Q: The target is a Vibrio RiboL-PSP-HEPN domain-containing protein: MRSFDTGMSLPRFLQFIDLSYLLEGTRLTNEQFDKMVLEASDDDRKRNINITRQNIMRSIFISSFSILEQNLDEIVQMQSKFSMVDIRPNDLKDRGINRSITYAEKVLKMRINTEQKHWQMVFQLQKLRNHLVHYGSTFSESKEHEKLWNNFYKLPYVSMTDSINFTYENVETIVQAFKQCIRDFNEAKRKNA

The starting minibinder is: SEELDRLASKLFDYFENADNELVRFQADLYKNIYENAPTVEIKKGVAREFIQFLRAMKREQGYEYDEGPADELEDYLRRTE

Folding the sequences together gives this model.
């Protein structure tokens, strides 16, 4: 009766679609902030509105990265489940996207071209996400933080000031890269021996 | 087996152009896993889990589809257990 149904639910299967909903929600939210700025009576109010917008945009980016991690993990967990290898993703010491990539390439022998632009973007965005989680959106005056700021400033998909900011167009570009990485995992064929 | 591959292909192909983005994504994923599966028993496991996903889509999201291909494959899987 329910041999396939126990322990499985649609939230587990909905993580790819979560990026599409997240991007649409971001578009609508950004439009409302544009309207609020247009209607603001003075520059102090406009500034406060934009501060709030960027707090939300940073949270959206962090959530989108977590969704990417969860999707890549789900794909390798399913590939592992239906494989004959004894090593499971959770047996690796790595975490997040690094674990998923290592398992896919080294254990499952999946053909993934991580030299492609969208993968290189993800590796840089991982550094950005890690900074946001550990230090927030700003930078100390240390040499270490100055170097990080200079690296992030060069990225064309983030809008740097004295803090980390995202336009809607930045978020759209990021989400499309994440969706392509997920598709690469979804479609990857295993190497012939 | 040839009959398993025929029934599974029929099921996956039915959803290839589904209007629902999640159903298309999952059909593509399960099809890829099925095609990479090293044994008939693993192929059967993949097919069972995809059928489970479709049942959950109907139950939890009200997603309507022709259940015939899934029912036919499920009957085959039961008969050949």
């Amino acid at each position: 009766m329910r041999s396939f149904d126990t322990g499985m639910s649609l939230p587990r299967f909905l993580q790819f679609i979560d990026l599409s909903y997240l991007l649409e929600g971001t578009r609508l939210t950004n439009e409302q902030f544009d309207k609020m700025v247009l209607e603001a009576s003075d520059d102090d109010r406009k500034r406060n509105i934009n501060i709030t917008r960027q707090n939300i945009m940073r949270s959206i980016f962090i959530s989108s990265f977590s969704i990417l991690e969860q999707n890549l993990d789900e794909i390798v967990q399913m590939q592992s489940k239906f494989s004959m290898v004894d090593i499971r993703p959770n047996d690796l010491k790595d975490r997040g996207i690094n674990r998923s990539i290592t398992y896919a390439e080294k254990v499952l022998k999946m053909r993934i071209n991580t030299e492609q632009k969208h993968w290189q973007m993800v590796f840089q965005l991982q550094k950005l996400r890690n900074h946001l989680v550990h230090y927030g959106s700003t930078f100390s005056e240390s040499k270490e933080h100055e170097k990080l700021w200079n690296n992030f400033y060069k990225l064309p998909y983030v809008s740097m000031t004295d803090s980390i900011n995202f336009t809607y167009e930045n978020v759209e570009t990021i989400v499309q890269a994440f969706k392509q990485c997920i598709r690469d995992f979804n479609e990857a064929k295993r190497k012939n021996a | 087996s040839e009959e398993l591959d025929r029934l599974a292909s029929k099921l996956f192909d039915y959803f290839e152009n589904a209007d629902n983005e999640l159903v298309r994504f999952q059909a593509d994923l399960y099809k890829n896993i099925y095609e990479n599966a090293p044994t008939v028993e693993i192929k059967k496991g993949v097919a069972r889990e995809f059928i489970q996903f479709l049942r959950a889509m109907k139950r939890e999201q009200g997603y309507e589809y022709d259940e015939g291909p899934a029912d036919e494959l499920e009957d085959y899987l039961r008969r050949t257990e």

A: All structures and outcomes here are computed predictions, not measurements, and real binding may differ.

Q: Binder Pro38 touches target Met84, while binder Gln52 rests on target Phe4 and hydrogen-bonds to its backbone. Is the p.Pro38Trp, p.Gln52His mutant predicted to be affinity-enhancing, affinity-reducing or neutral?

A: Affinity-reducing, so the starting design remains the reference. Trp38 still touches Met84, but His52 only grazes target Thr6. Losing the hold on Phe4 may explain the predicted drop.

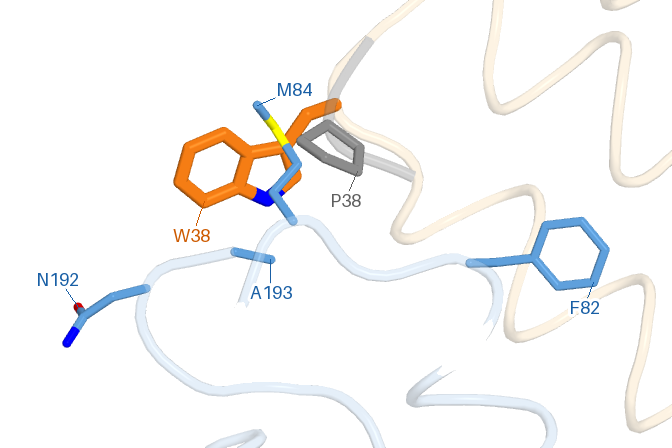
p.Pro38Trp (old side chain gray, new orange) near target Phe82 and Met84 (blue). Dashes in these pictures mark polar contacts in a single prediction; the text follows the consensus of the predictions, so the two can differ.

Q: Binder Arg48 and Gln52 both touch target Phe4. Are p.Arg48Val and p.Gln52Trp likely to make the binder stickier?

A: No, likely far less sticky. No reliable pose emerges, so neither substitution can be singled out.

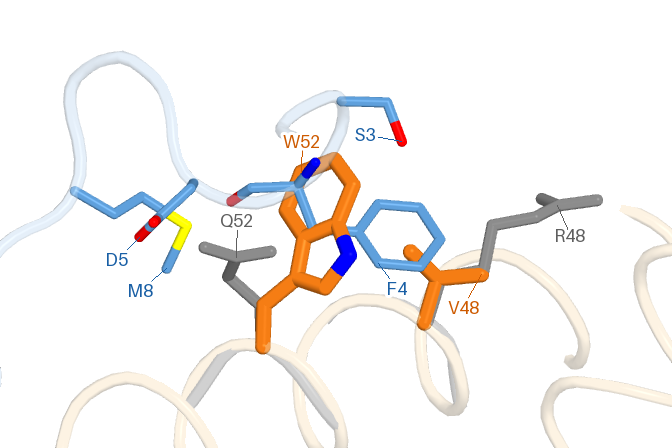
p.Arg48Val and p.Gln52Trp overlaid near target Phe4 and Asp5.

Q: Binder Asp28 grazes target Asn186. Binder Asn32 hydrogen-bonds to target Asn186, Ala188 and Lys189, and binder Glu60 to target Leu10. Do p.Asp28Tyr, p.Asn32Ile and p.Glu60Gln raise, lower or preserve predicted binding?

A: They lower it sharply, leaving the pose uncertain. One possible cause is that isoleucine cannot make asparagine's side-chain hydrogen bonds.

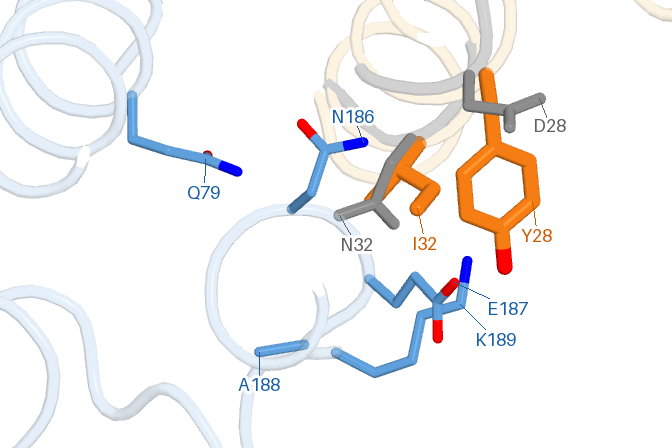
p.Asp28Tyr and p.Asn32Ile overlaid near target Asn186 and Lys189.

Q: Binder Glu21 touches the target's Phe16 and Ile17, hydrogen-bonds to its Ser20 and forms a salt bridge with its Lys179. How would you classify p.Glu21Asp with p.Gln52Asn, at the Phe4 contact?

A: Predicted affinity-reducing. Neither new residue keeps a steady contact. Each is one carbon shorter with the same chemistry, which suggests that reach matters.

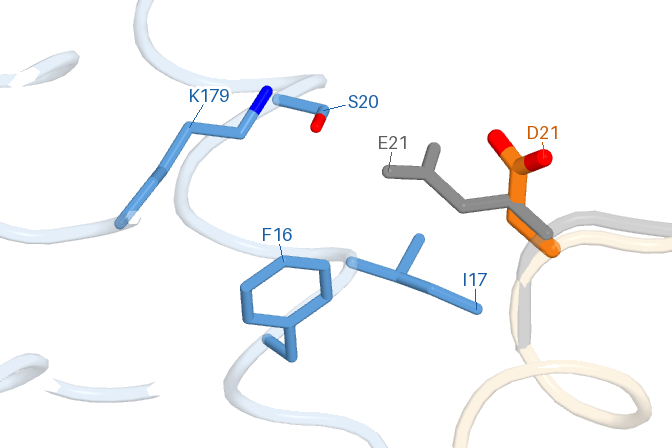
p.Glu21Asp near target Ser20 and Lys179.

Q: Binder Phe25 lies against target Phe16, Ile182 and Asn186, and binder Leu29 against target Ile75, Met78 and Asn186. Binder Glu74 skims target Phe4. Are p.Phe25Val, p.Leu29Asn and p.Glu74Met likely to add stickiness?

A: No, the mutant is likely much less sticky and has no dependable pose. Shrinking one hydrophobic side chain and making another polar probably leaves this greasy patch poorly covered.

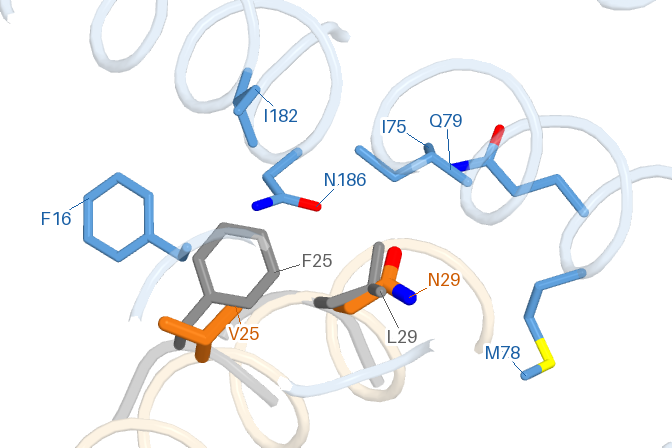
p.Phe25Val and p.Leu29Asn near target Phe16, Ile75 and Ile182.

Q: Binder Asp28 grazes target Asn186, while binder Arg48 and Gln61 touch target Phe4 and Leu10, respectively. What do p.Asp28Asn, p.Arg48Lys and p.Gln61Glu do to predicted binding?

A: They raise it, and all three carry into the new reference. Asn28 still grazes Asn186, Lys48 and Glu61 make no steady contact, and binder Asn32 loses its bond to target Lys189. These contacts do not explain the gain.

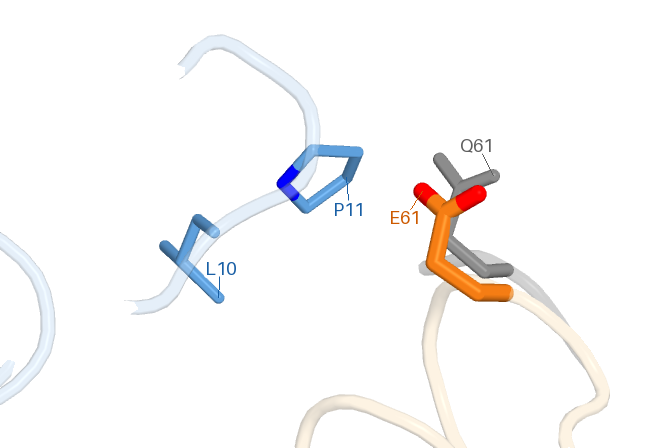
p.Gln61Glu near target Leu10 and Pro11.

Q: Binder Ile33 sits against target Met78, Gln79 and Phe82, while binder Gln26 and Glu61 now lack steady contacts. How would you classify p.Gln26Lys, p.Ile33Leu and p.Glu61Thr?

A: Predicted neutral, so the reference stays. Leu33 keeps the same partners, suggesting that a similar aliphatic side chain fits. Lys26 and Thr61 just brush target Phe13 and Leu10, and binder Asn32 regains its lost bond.

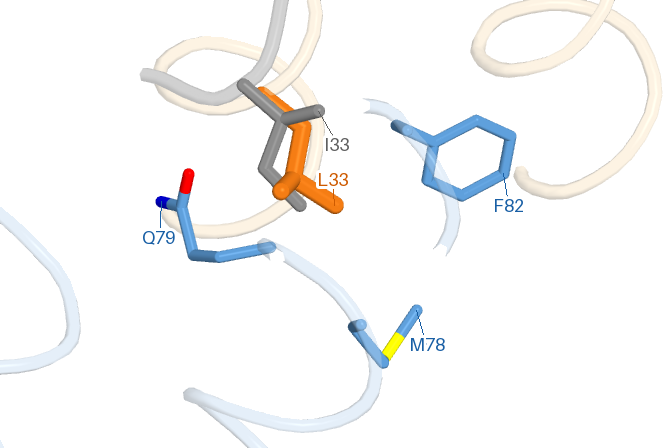
p.Ile33Leu near target Met78, Gln79 and Phe82.

Q: Binder Glu35 pairs with target Lys189, binder Gln52 now only skims target Phe4, and binder Glu61 has no steady partner. Should p.Glu35Gln, p.Gln52Ile and p.Glu61Leu make it stickier?

A: No, likely far less sticky, with no trustworthy pose. Removing the charge behind the salt bridge may contribute.

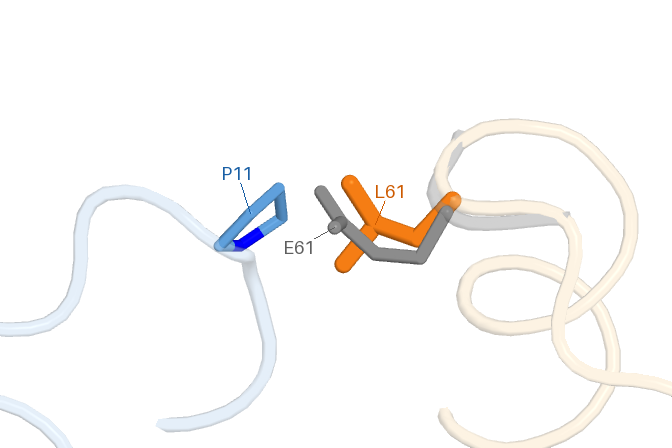
p.Glu61Leu overlaid near target Pro11.

Q: Binder Leu29 touches target Ile75 and Asn186. Does p.Leu29Phe, with p.Glu61Met at that unengaged position, raise, lower or preserve predicted binding?

A: It lowers it greatly. Phe29 adds target Met78 and Met61 reaches target Leu10, but binder Tyr30 and Ile33 both lose Met78. The bulkier ring may displace its neighbours.

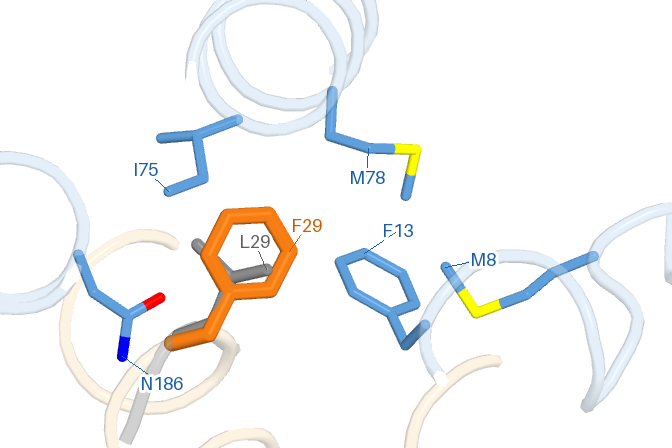
p.Leu29Phe near target Ile75, Met78 and Asn186.

Q: Binder Leu29, Ile42 and Phe53 meet target Ile75, Phe82 and Phe13, respectively. How would you classify p.Leu29Asp, p.Ile42Glu and p.Phe53Asp?

A: Strongly affinity-reducing in the prediction, with no settled pose. Burying carboxylates against hydrophobic side chains is probably too costly.

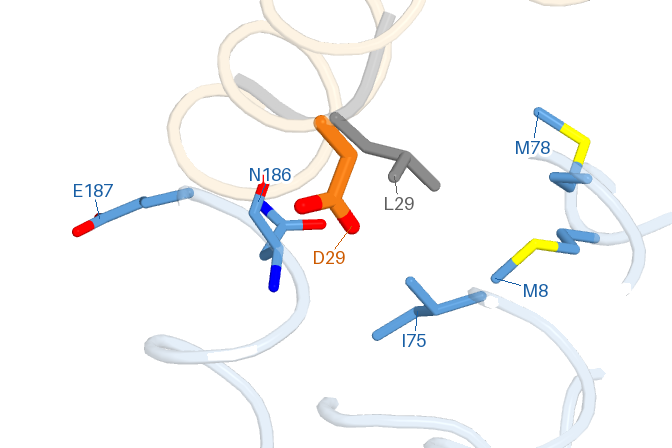
p.Leu29Asp overlaid near target Ile75 and Met78.

Q: Binder Glu49 touches target Phe4 and Phe82 and forms a salt bridge with target Lys81. Binder Phe53 meets target Phe13, and binder Glu61 remains free. Are p.Glu49Tyr, p.Phe53Val and p.Glu61Asn likely to add stickiness?

A: No, the mutant is likely much less sticky and cannot be placed reliably. Losing both a charge pair and an aromatic contact is a plausible cause.

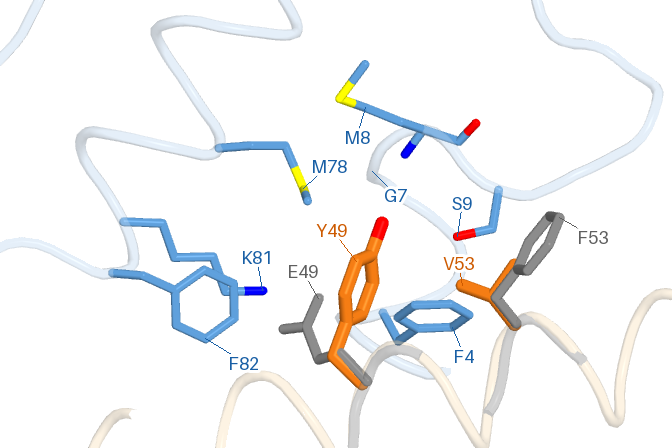
p.Glu49Tyr and p.Phe53Val overlaid near target Phe4, Lys81 and Phe82.

Q: Neither Asn17 nor Gln26 of the binder steadily touches the target. What do p.Asn17Lys and p.Gln26Met do to predicted binding?

A: They raise it greatly, and this mutant becomes the reference. Met26 nestles against target Phe13, Phe16 and Met78. Binder Leu29 also gains Phe16, while binder Glu21 loses it and target Lys179. Lys17 makes no steady contact, so flexible methionine filling a hydrophobic gap is the likelier cause, though no mutant isolates it.

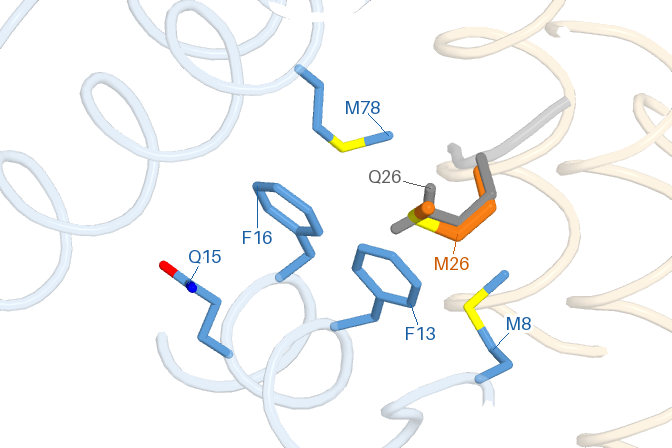
p.Gln26Met near target Phe13, Phe16 and Met78.

Q: Binder Asn32 hydrogen-bonds to target Asn186, Ala188 and Lys189, and binder Ile33 touches target Met78, Gln79 and Phe82. How would you classify p.Asn32Leu with p.Ile33His?

A: Predicted strongly affinity-reducing, with the pose unresolved. Leucine lacks the hydrogen-bonding amide, and histidine may be too polar for its site.

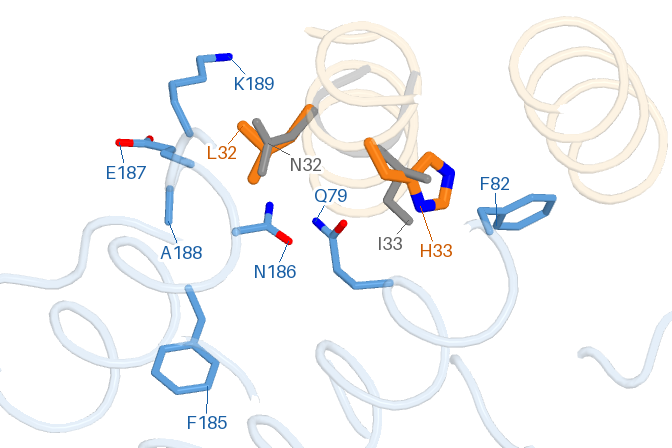
p.Asn32Leu and p.Ile33His overlaid near target Phe82, Asn186 and Lys189.

Q: Besides those Ile33 contacts, binder Phe53 and Glu60 touch target Leu10, and Phe53 also meets target Phe13. Should p.Ile33His, p.Phe53Ser and p.Glu60Met make the binder stickier?

A: No, likely far less sticky, and it docks differently. His33 meets target Ser59 and Ile62, Met60 meets target Met36 and Ile49, and Ser53 makes only glancing contact. Losing two hydrophobic anchors may release the original site.

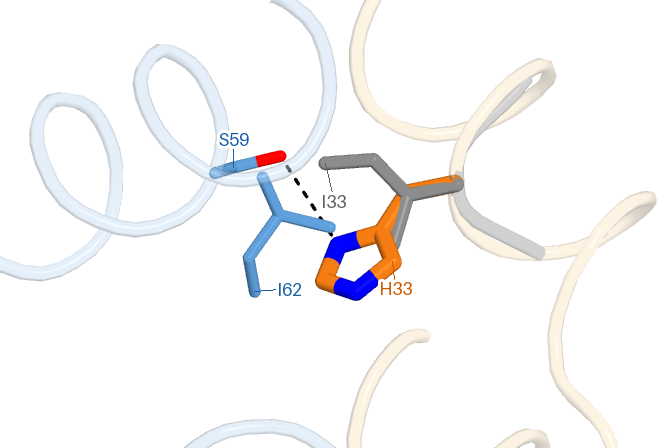
p.Ile33His near target Ser59 and Ile62, with the reference superimposed.

Q: Binder Phe25 touches target Phe16, Ile182 and Asn186, and binder Ile51 brushes target Phe4. Do p.Phe25Tyr and p.Ile51Leu raise, lower or preserve predicted binding?

A: They lower it sharply. Tyr25 keeps the same partners, but binder Leu51 and Gln52 lose touch with Phe4. Burying the added hydroxyl may be costly, though the contacts leave the cause unclear.

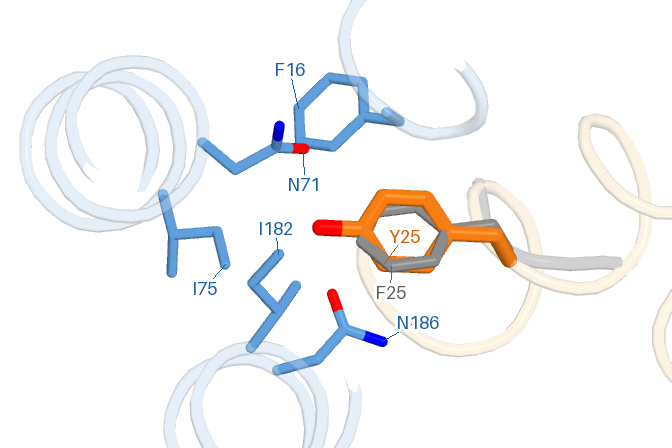
p.Phe25Tyr near target Phe16, Ile182 and Asn186.

Q: Binder Lys48 and Glu61 now touch target Phe4 and Leu10, respectively, and binder Glu49 engages target Met8, Lys81 and Phe82. How would you classify p.Lys48Arg, p.Glu49Asp and p.Glu61Ala?

A: Predicted neutral, so the reference stays. Arg48 and Asp49 have no steady partners, and Ala61 meets target Met36. The pose differs, so this does not show that the original interface tolerates these substitutions.

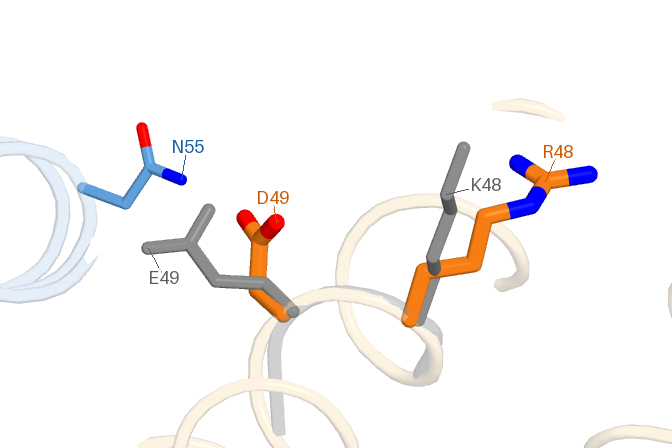
p.Lys48Arg and p.Glu49Asp near target Asn55, with the reference superimposed.

Q: Binder Leu22 touches target Phe13 and Leu14. Binder Gln52 and Glu74 both rest on target Phe4, hydrogen-bonding to target Thr6 and the Phe4 backbone, respectively. Are p.Leu22Val, p.Gln52Met and p.Glu74Arg likely to add stickiness?

A: No, the mutant is likely far less sticky, with no convincing pose. Shorter hydrophobic reach and disrupted hydrogen bonds could both contribute.

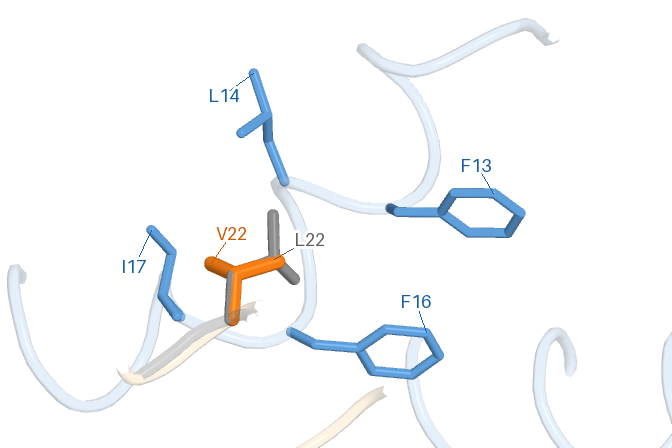
p.Leu22Val overlaid near target Phe13 and Leu14.

Q: Which design fares best overall?

A: The one carrying p.Asn17Lys, p.Gln26Met, p.Asp28Asn, p.Arg48Lys and p.Gln61Glu, predicted to bind far better than the start: SEELDRLASKLFDYFEKADNELVRFMANLYKNIYENAPTVEIKKGVAKEFIQFLRAMKREEGYEYDEGPADELEDYLRRTE

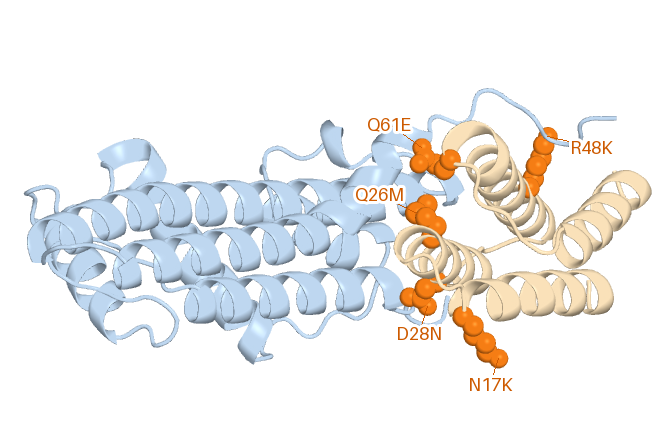
The final complex, with the target pale blue, the binder pale orange and substituted side chains as orange spheres.

Q: What does this target want from a binder?

A: The predictions favor a fitted hydrophobic face on the binder's second helix: Leu22, Phe25, Met26, Leu29 and isoleucine or leucine at 33, supported by Ile42 and Phe53 on the third. Together these cover target Phe13, Phe16, Ile75, Met78 and Phe82.

Around that face, they favor binder Asn32 for hydrogen bonds to the target backbone, Glu35 and Glu49 opposite target lysines, and long polar side chains at binder positions 21 and 52. They disfavor charged, polar or smaller replacements in the hydrophobic face, a ring at 29, and hydrophobic replacements at 32 or 52. Every mutant combines substitutions, so each preference remains an inference.